Mutating a minibinder against 3,4-dihydroxy-2-butanone 4-phosphate synthase

The target is 3,4-dihydroxy-2-butanone 4-phosphate synthase from a Candidatus Woesearchaeota archaeon.

Target sequence: MQQIISELKSGNFVIVTDHKNREDEADLIMAAEFITPDKIAFLLDHCSGIICVPMSKKRIQKIGIPIIENITEIINKGEKTCPFTVAVDAKECHTGISAYDRFLTIKKLCDDNATISDFSLPGHMFPLSAHPNGLAERKGHTEAGVELMKIAGLKEVSVICELMNSSANTNDKEKLGTVMKAQDIKEFSEKHNLKVISIEDITQKN

Starting minibinder: MTRRERRRERLRELIAEAVEVMRRHGVDLDNLRPSSLAAAFLFAAIMKMISEAKLELLDGDDDDADDALEKLSRFLRRFQ

In silico complex, binder last:
Amino acid sequence: MQQIISELKSGNFVIVTDHKNREDEADLIMAAEFITPDKIAFLLDHCSGIICVPMSKKRIQKIGIPIIENITEIINKGEKTCPFTVAVDAKECHTGISAYDRFLTIKKLCDDNATISDFSLPGHMFPLSAHPNGLAERKGHTEAGVELMKIAGLKEVSVICELMNSSANTNDKEKLGTVMKAQDIKEFSEKHNLKVISIEDITQKN
Amino acid sequence: MTRRERRRERLRELIAEAVEVMRRHGVDLDNLRPSSLAAAFLFAAIMKMISEAKLELLDGDDDDADDALEKLSRFLRRFQ
Repeated sequence: MQQIISELKSGNFVIVTDHKNREDEADLIMAAEFITPDKIAFLLDHCSGIICVPMSKKRIQKIGIPIIENITEIINKGEKTCPFTVAVDAKECHTGISAYDRFLTIKKLCDDNATISDFSLPGHMFPLSAHPNGLAERKGHTEAGVELMKIAGLKEVSVICELMNSSANTNDKEKLGTVMKAQDIKEFSEKHNLKVISIEDITQKN
Repeated sequence: MTRRERRRERLRELIAEAVEVMRRHGVDLDNLRPSSLAAAFLFAAIMKMISEAKLELLDGDDDDADDALEKLSRFLRRFQ
């Protein structure tokens, strides 16, 4: 845990897996307050392109970001999970999709004075509402992203994206465009000197 | 039922269809984890069209709302 906190405070990514015994699926996670265009470019090279920005429900409401209630109802049958929102671009973006434009959008989402008028809708960055009771109620990457910032004493806004095999990280043509599995994640962690933690381990550190 | 209420019901129906299409094509919507890069692109495209339809139903005129709903419907039919 101390190594994870140190990396987050330094503005570095950490790799977060769902479970120790699971052999697949992980996210890159970092503190949103330390976002740079280079960090976004790294996400675009190695992840799904669905770049999400976990934050509190209170922050979503304070900014005024619209939710898509019908999706939430269909998906959340009998269980409360993060509501889906309308994706956003900062108003100063050109297209909203470049690494620089995504950086501008995340910076604006971290601005405590931001309002919905600072954004164009729909955009390309996905705010996500973490469950108010965090990982105790929902063991998701959204909740893990916010919890890690809280443990590190950082602004409780994170950037997350799922790791994917791409031409930037593998020569195996059969893997291109697939989710990184445990072996891929281990090699990626070693190559880039990225620390790994599971949601299970974060939950147990309560 | 008013025209506004009919459009909202139509969007709800299209969203249910969209959720089924996304799940069938490898998107875990409970955890927002696409199973591949292709699934991620599908998710992004569908979410943009749902968002456009929702926004037009709130602030657009009747023709813009109908166009957004039809665009979403046509897109989903390509993935039936």

Every structure here is predicted, and every effect on binding is computed from those structures rather than measured.

1. The binder's Leu37, in its second helix, rests against target Ser48 and Gly177, with a backbone hydrogen bond to the latter. How would L37W change the interaction? It is predicted to weaken it greatly. The tryptophan lies against target His124 and Phe126 instead, and the backbone bond disappears. Its double ring is probably too bulky for the original site.

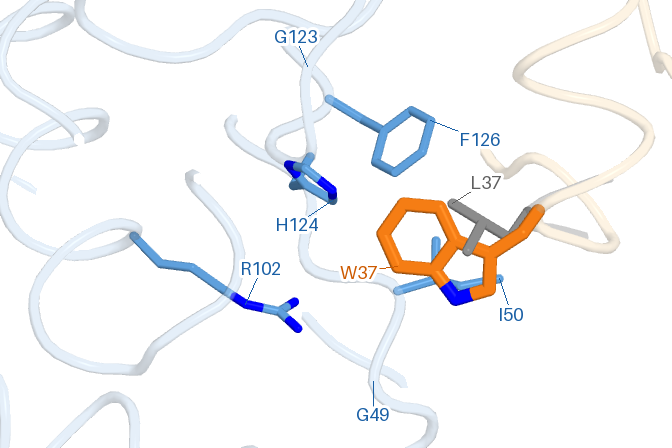
L37W near target Ile50, His124 and Phe126, with the old binder overlaid on the new pose; the old side chain is gray, the new one orange and target residues blue. In every panel, a dashed line is a polar contact in that particular model; the text counts only contacts that most of the models share.

2. Pro34, in the binder's loop, only grazes target Ser48, Glu162, Met164 and Val179. Is P34F harmful or helpful to the complex? Helpful, the prediction says, and this mutant becomes the running best. Phe34 settles against target Ser48 and Ile50, and its backbone hydrogen-bonds to Glu162. The ring probably fills spare room, while replacing proline frees a backbone amide.

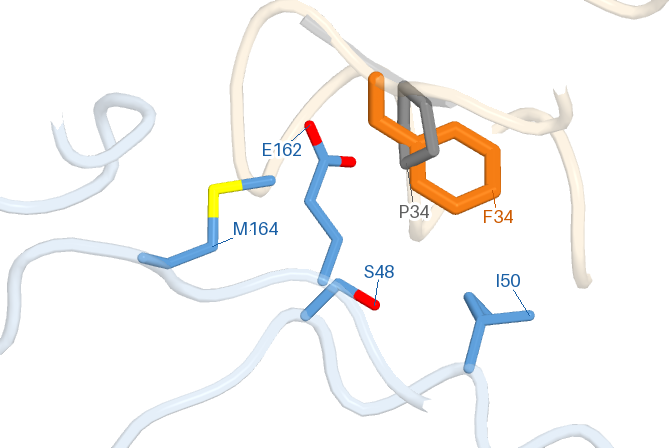
P34F beside target Ser48, Ile50, Glu162 and Met164.

3. Arg12, in the binder's first helix, touches target Asn70. Would R12Y make a stronger or weaker binder? Neither: predicted binding is comparable, so the running best stands. Tyrosine touches the same asparagine, suggesting that this contact needs no positive charge.

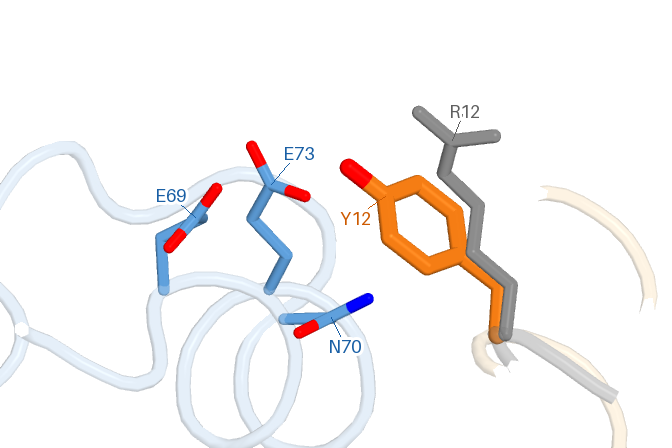
R12Y beside target Glu69, Asn70 and Glu73.

4. In the binder's second helix, Glu52 meets target Pro122 and Leu55 meets Leu121. How should we rate E52Q with L55P? Very harmful, most likely. Neither new residue keeps a steady contact, and the modelled binder shifts. Proline's tendency to break helices makes it the natural suspect, although the pair cannot separate the effects.

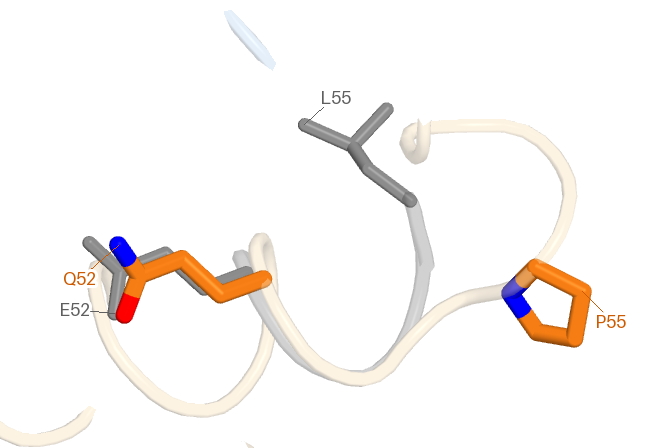
E52Q and L55P, with the old binder overlaid on the new pose and no target residue near enough to draw.

5. The binder's Asp30 makes a backbone hydrogen bond to target Arg138, while Lys54 bonds to the backbone of Ile67 and forms a salt bridge with Glu69. Does D30N with K54R enhance binding? No, predicted binding is about the same, and neither is kept. Those bonds survive, as suits such conservative swaps. Asn30 also reaches target Glu79 and Thr81, with no evident net benefit.

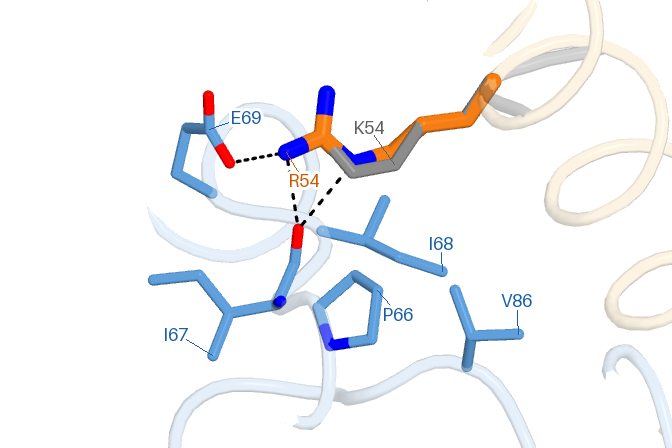
K54R beside target Ile67, Ile68 and Glu69.

6. Arg33, in the binder's loop, forms salt bridges with target Asp18, Glu25 and Asp27, hydrogen-bonds to His141 and touches Glu162. If the running best acquired R33Q, which way would binding move? Sharply downward, most likely. Gln33 finds no steady partner, and the first helix loses contacts too. A shorter, neutral side chain presumably cannot satisfy this cluster of acids.

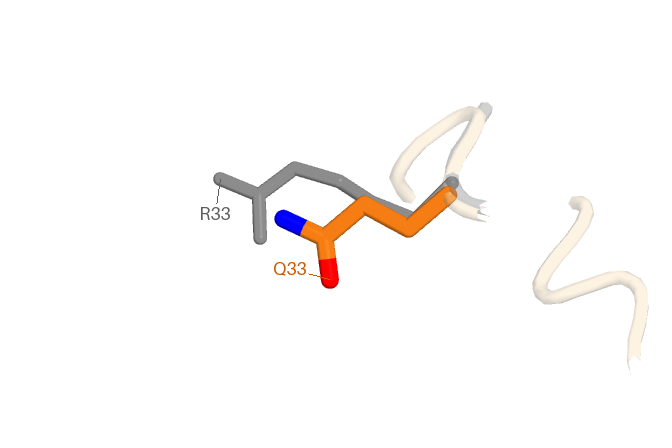
R33Q, with the old binder overlaid on the new pose and no target residue near enough to draw.

7. The binder's Val19 leans on target Ile74, and Met47 on Ile71 and Phe84. How would V19F with M47L change the interaction? It is expected to weaken it. Phe19 meets target Phe84 instead, Leu47 meets Ile68 and Phe126, and the binder's Leu29 leaves Ile75. Both replacements are hydrophobic, so shape is the likelier problem, though either could be responsible.

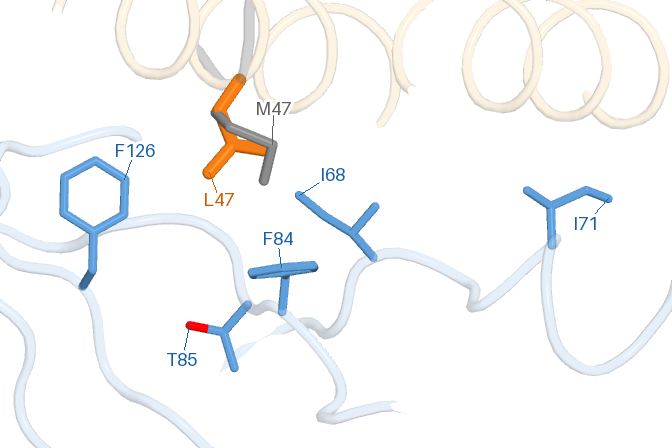
M47L among target Ile68, Ile71, Phe84 and Phe126.

8. The binder's Arg33 sits among the target's acids, and Leu37 against Ser48, Met164 and Gly177. Is R33K with L37F harmful or helpful? Neither; it is roughly neutral in the prediction and is not kept. Lys33 retains the links to target Asp27 and His141, while Phe37 preserves leucine's contacts and adds Ser166. Positive charge and a modest ring apparently suffice in this combination.

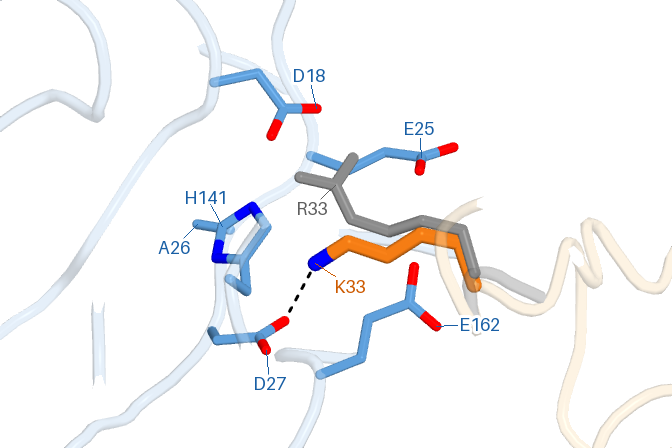
R33K among target Asp18, Glu25, Asp27, His141 and Glu162.

9. Arg23, in the binder's first helix, just brushes target Ile75, and Phe34 lies against target Ser48 and Ile50. Would R23Y with F34L give a stronger or weaker binder? Far weaker, by prediction. The mutant cannot be placed reliably on the target. Losing the ring may matter, but so may the added tyrosine, and there are no dependable contacts to decide between them.

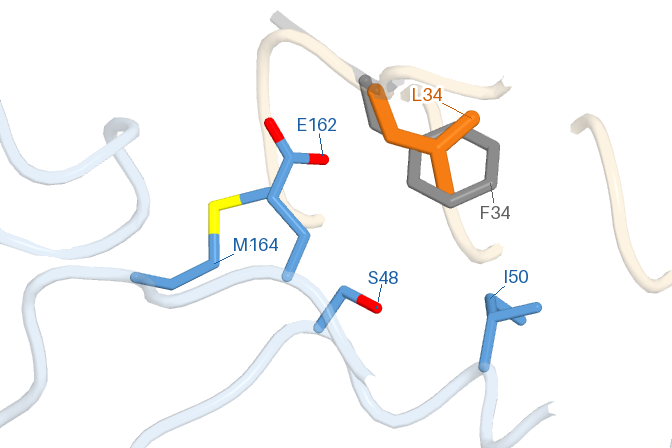
F34L overlaid on the earlier pose, beside target Ser48, Ile50 and Glu162.

10. The binder's Arg12 touches target Asn70, while Asn31, in the loop, has no lasting partner. How should we rate R12Y with N31D? Beneficial, most likely, and both join P34F in the running best. Tyr12 now also reaches target Ile74. Asp31 rests against Gly140 and hydrogen-bonds to the backbone and side chain of His141, despite the like charge of nearby target Asp18. Since R12Y alone changed little, the gain probably comes from Asp31, possibly helped by the tyrosine.

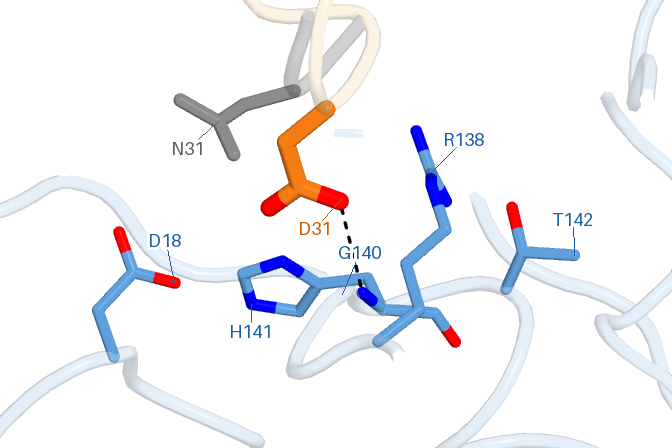
N31D beside target Asp18, Gly140 and His141.

11. The binder's Arg33 now bridges to target Asp27 and Glu162 and bonds to His141, while Glu52 touches Pro122. Does R33M with E52N enhance binding? No, it greatly reduces predicted binding, and no trustworthy placement emerges. Methionine offers length without charge, which plausibly repeats the trouble with R33Q, though E52N may contribute.

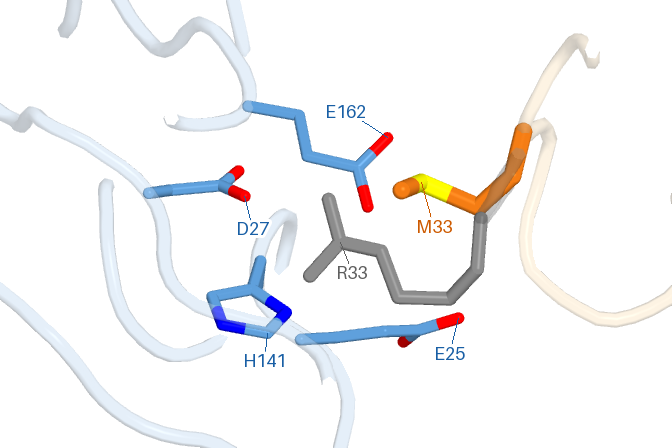
R33M among target Glu25, Asp27, His141 and Glu162.

12. The binder's Leu37 contacts target Ser48, Met164 and Gly177. With L37K, which way would binding move? Probably nowhere, so leucine stays. Lysine gives up Ser48 and Met164 but keeps the backbone bond to Gly177. That bond survives with leucine, phenylalanine and lysine but not tryptophan, so it may matter more than side-chain packing.

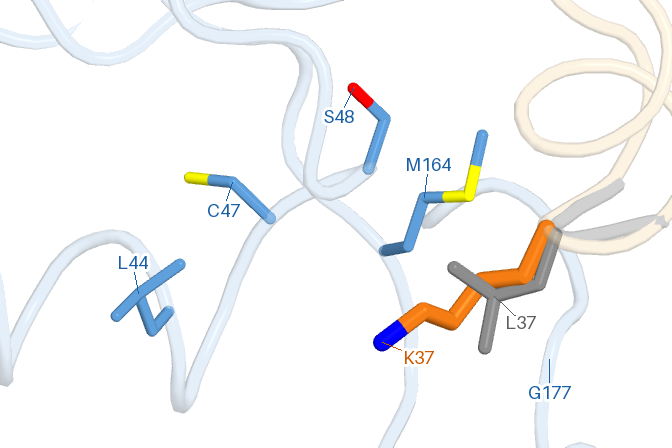
L37K beside target Ser48, Met164 and Gly177.

13. The binder's Glu52 lies against target Pro122. How would E52H change the interaction? It likely wouldn't, and the running best is unchanged. Histidine makes no steady contact, which suggests that the one with Pro122 is dispensable.

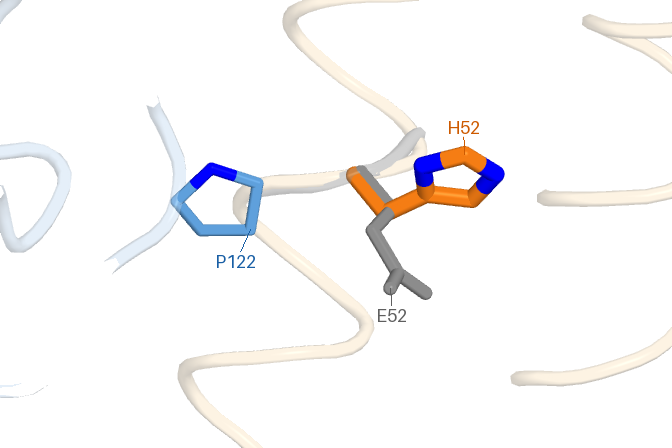
E52H near target Pro122.

14. The binder's Phe34 covers target Ser48 and Ile50, and Glu52 touches Pro122. Is F34V with E52Q harmful or helpful? Very harmful, according to the prediction, which finds no convincing way to dock the mutant. Given the tolerance of His52, suspicion falls on the short, branched valine. Still, E52Q is never tested alone, and the starting design docks without a ring of this size at 34.

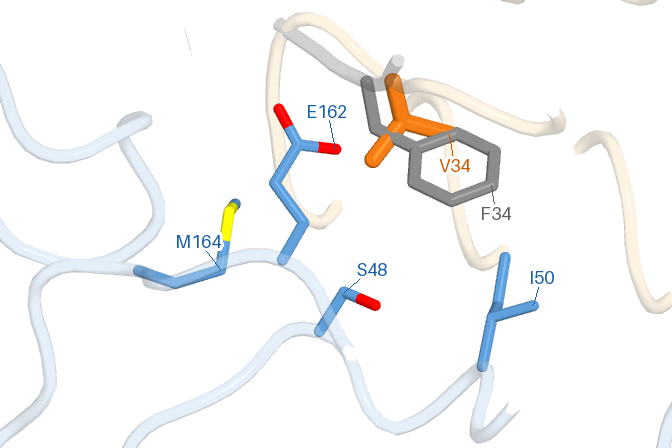
F34V beside target Ser48, Ile50, Glu162 and Met164.

15. The binder's Arg33 engages target Asp27, Glu162 and His141. Would R33K by itself make a stronger or weaker binder? A much weaker one is predicted. Lys33 keeps only a salt bridge to Glu162, the binder shifts, and Asp31 loses its bonds to His141. Lysine was tolerated alongside Phe37, before Tyr12 and Asp31 arrived, so its effect seems to depend on context. Arginine's broad charged tip may hold this loop more securely.

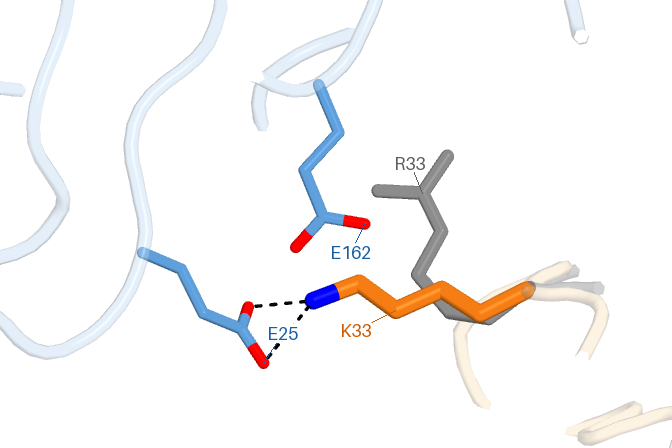
R33K near target Glu25 and Glu162, with the old binder overlaid on the new pose.

16. The binder's Arg33 pairs with target Asp27 and Glu162, and Ser51, in the second helix, touches Val86. How should we rate R33Q with S51D? Severely harmful, most likely, with the binder's position left uncertain. R33Q was already damaging alone and could account for this. A charge beside the hydrophobic valine may add to the cost.

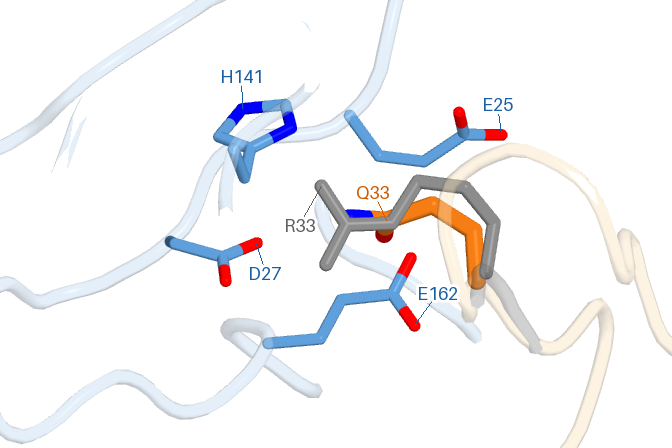
R33Q overlaid on the earlier pose, among target Glu25, Asp27, His141 and Glu162.

17. Asp31, in the binder's loop, touches target Gly140 and hydrogen-bonds to His141. Does D31L enhance binding? No, predicted binding falls steeply, and no credible complex forms in the model. Leucine's side chain cannot make those bonds. Yet Asn31 managed without them, so a bulky hydrophobic group probably also disturbs the loop or its polar surroundings.

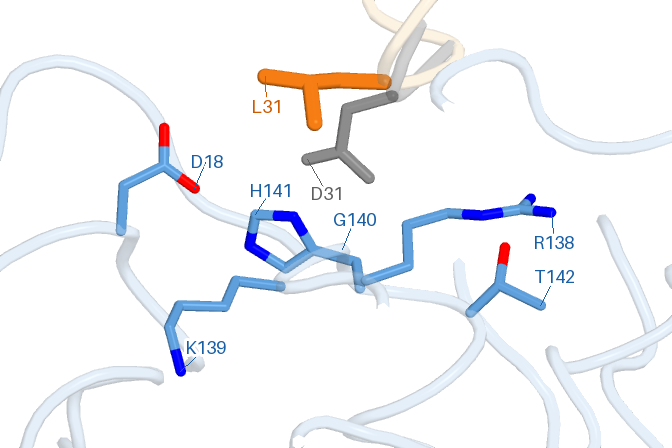
D31L beside target Asp18, Gly140 and His141.

The best design overall is the tenth mutant, carrying R12Y, N31D and P34F. It is predicted to bind far better than the start, with a confidently modelled interface.

Final sequence: MTRRERRRERLYELIAEAVEVMRRHGVDLDDLRFSSLAAAFLFAAIMKMISEAKLELLDGDDDDADDALEKLSRFLRRFQ

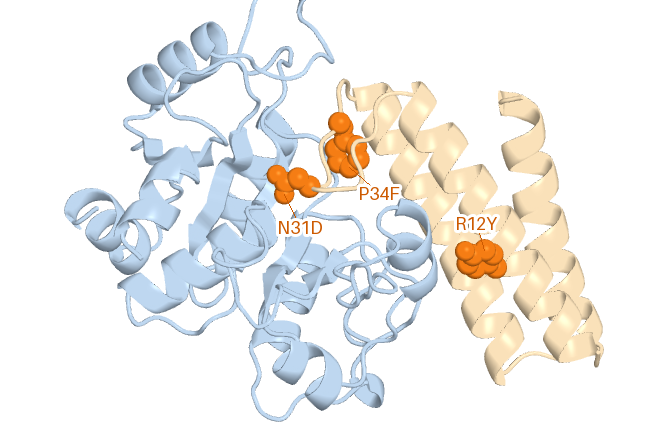
The final complex, with the target pale blue, the binder pale orange and the side chains changed from the start as orange spheres.

What, then, does this target want? The predictions favor a closely fitted binder loop: arginine at 33 for the acidic cluster around target Asp27 and Glu162, aspartate at 31 to bond with His141, and phenylalanine at 34 against target Ser48 and Ile50. Binder position 37 accepts varied side chains, apparently provided that its backbone still reaches target Gly177.

Around that loop, the modelled interface is largely hydrophobic. The binder's Tyr12, Ile15 and Val19 cover target Ile74, while Leu29, Leu32, Phe43 and Met47 gather around target Phe84, although most of these go untested. Binder positions 12 and 52 allow some variation, and either lysine or arginine at 54 can pair with target Glu69.

The predictions argue against uncharged residues at 33, where even lysine is unreliable, and against leucine at 31 or tryptophan at 37. More tentatively, since the evidence comes from paired mutations, they also disfavor leucine or valine at 34, proline at 55, and reshaping positions 19 and 47 together.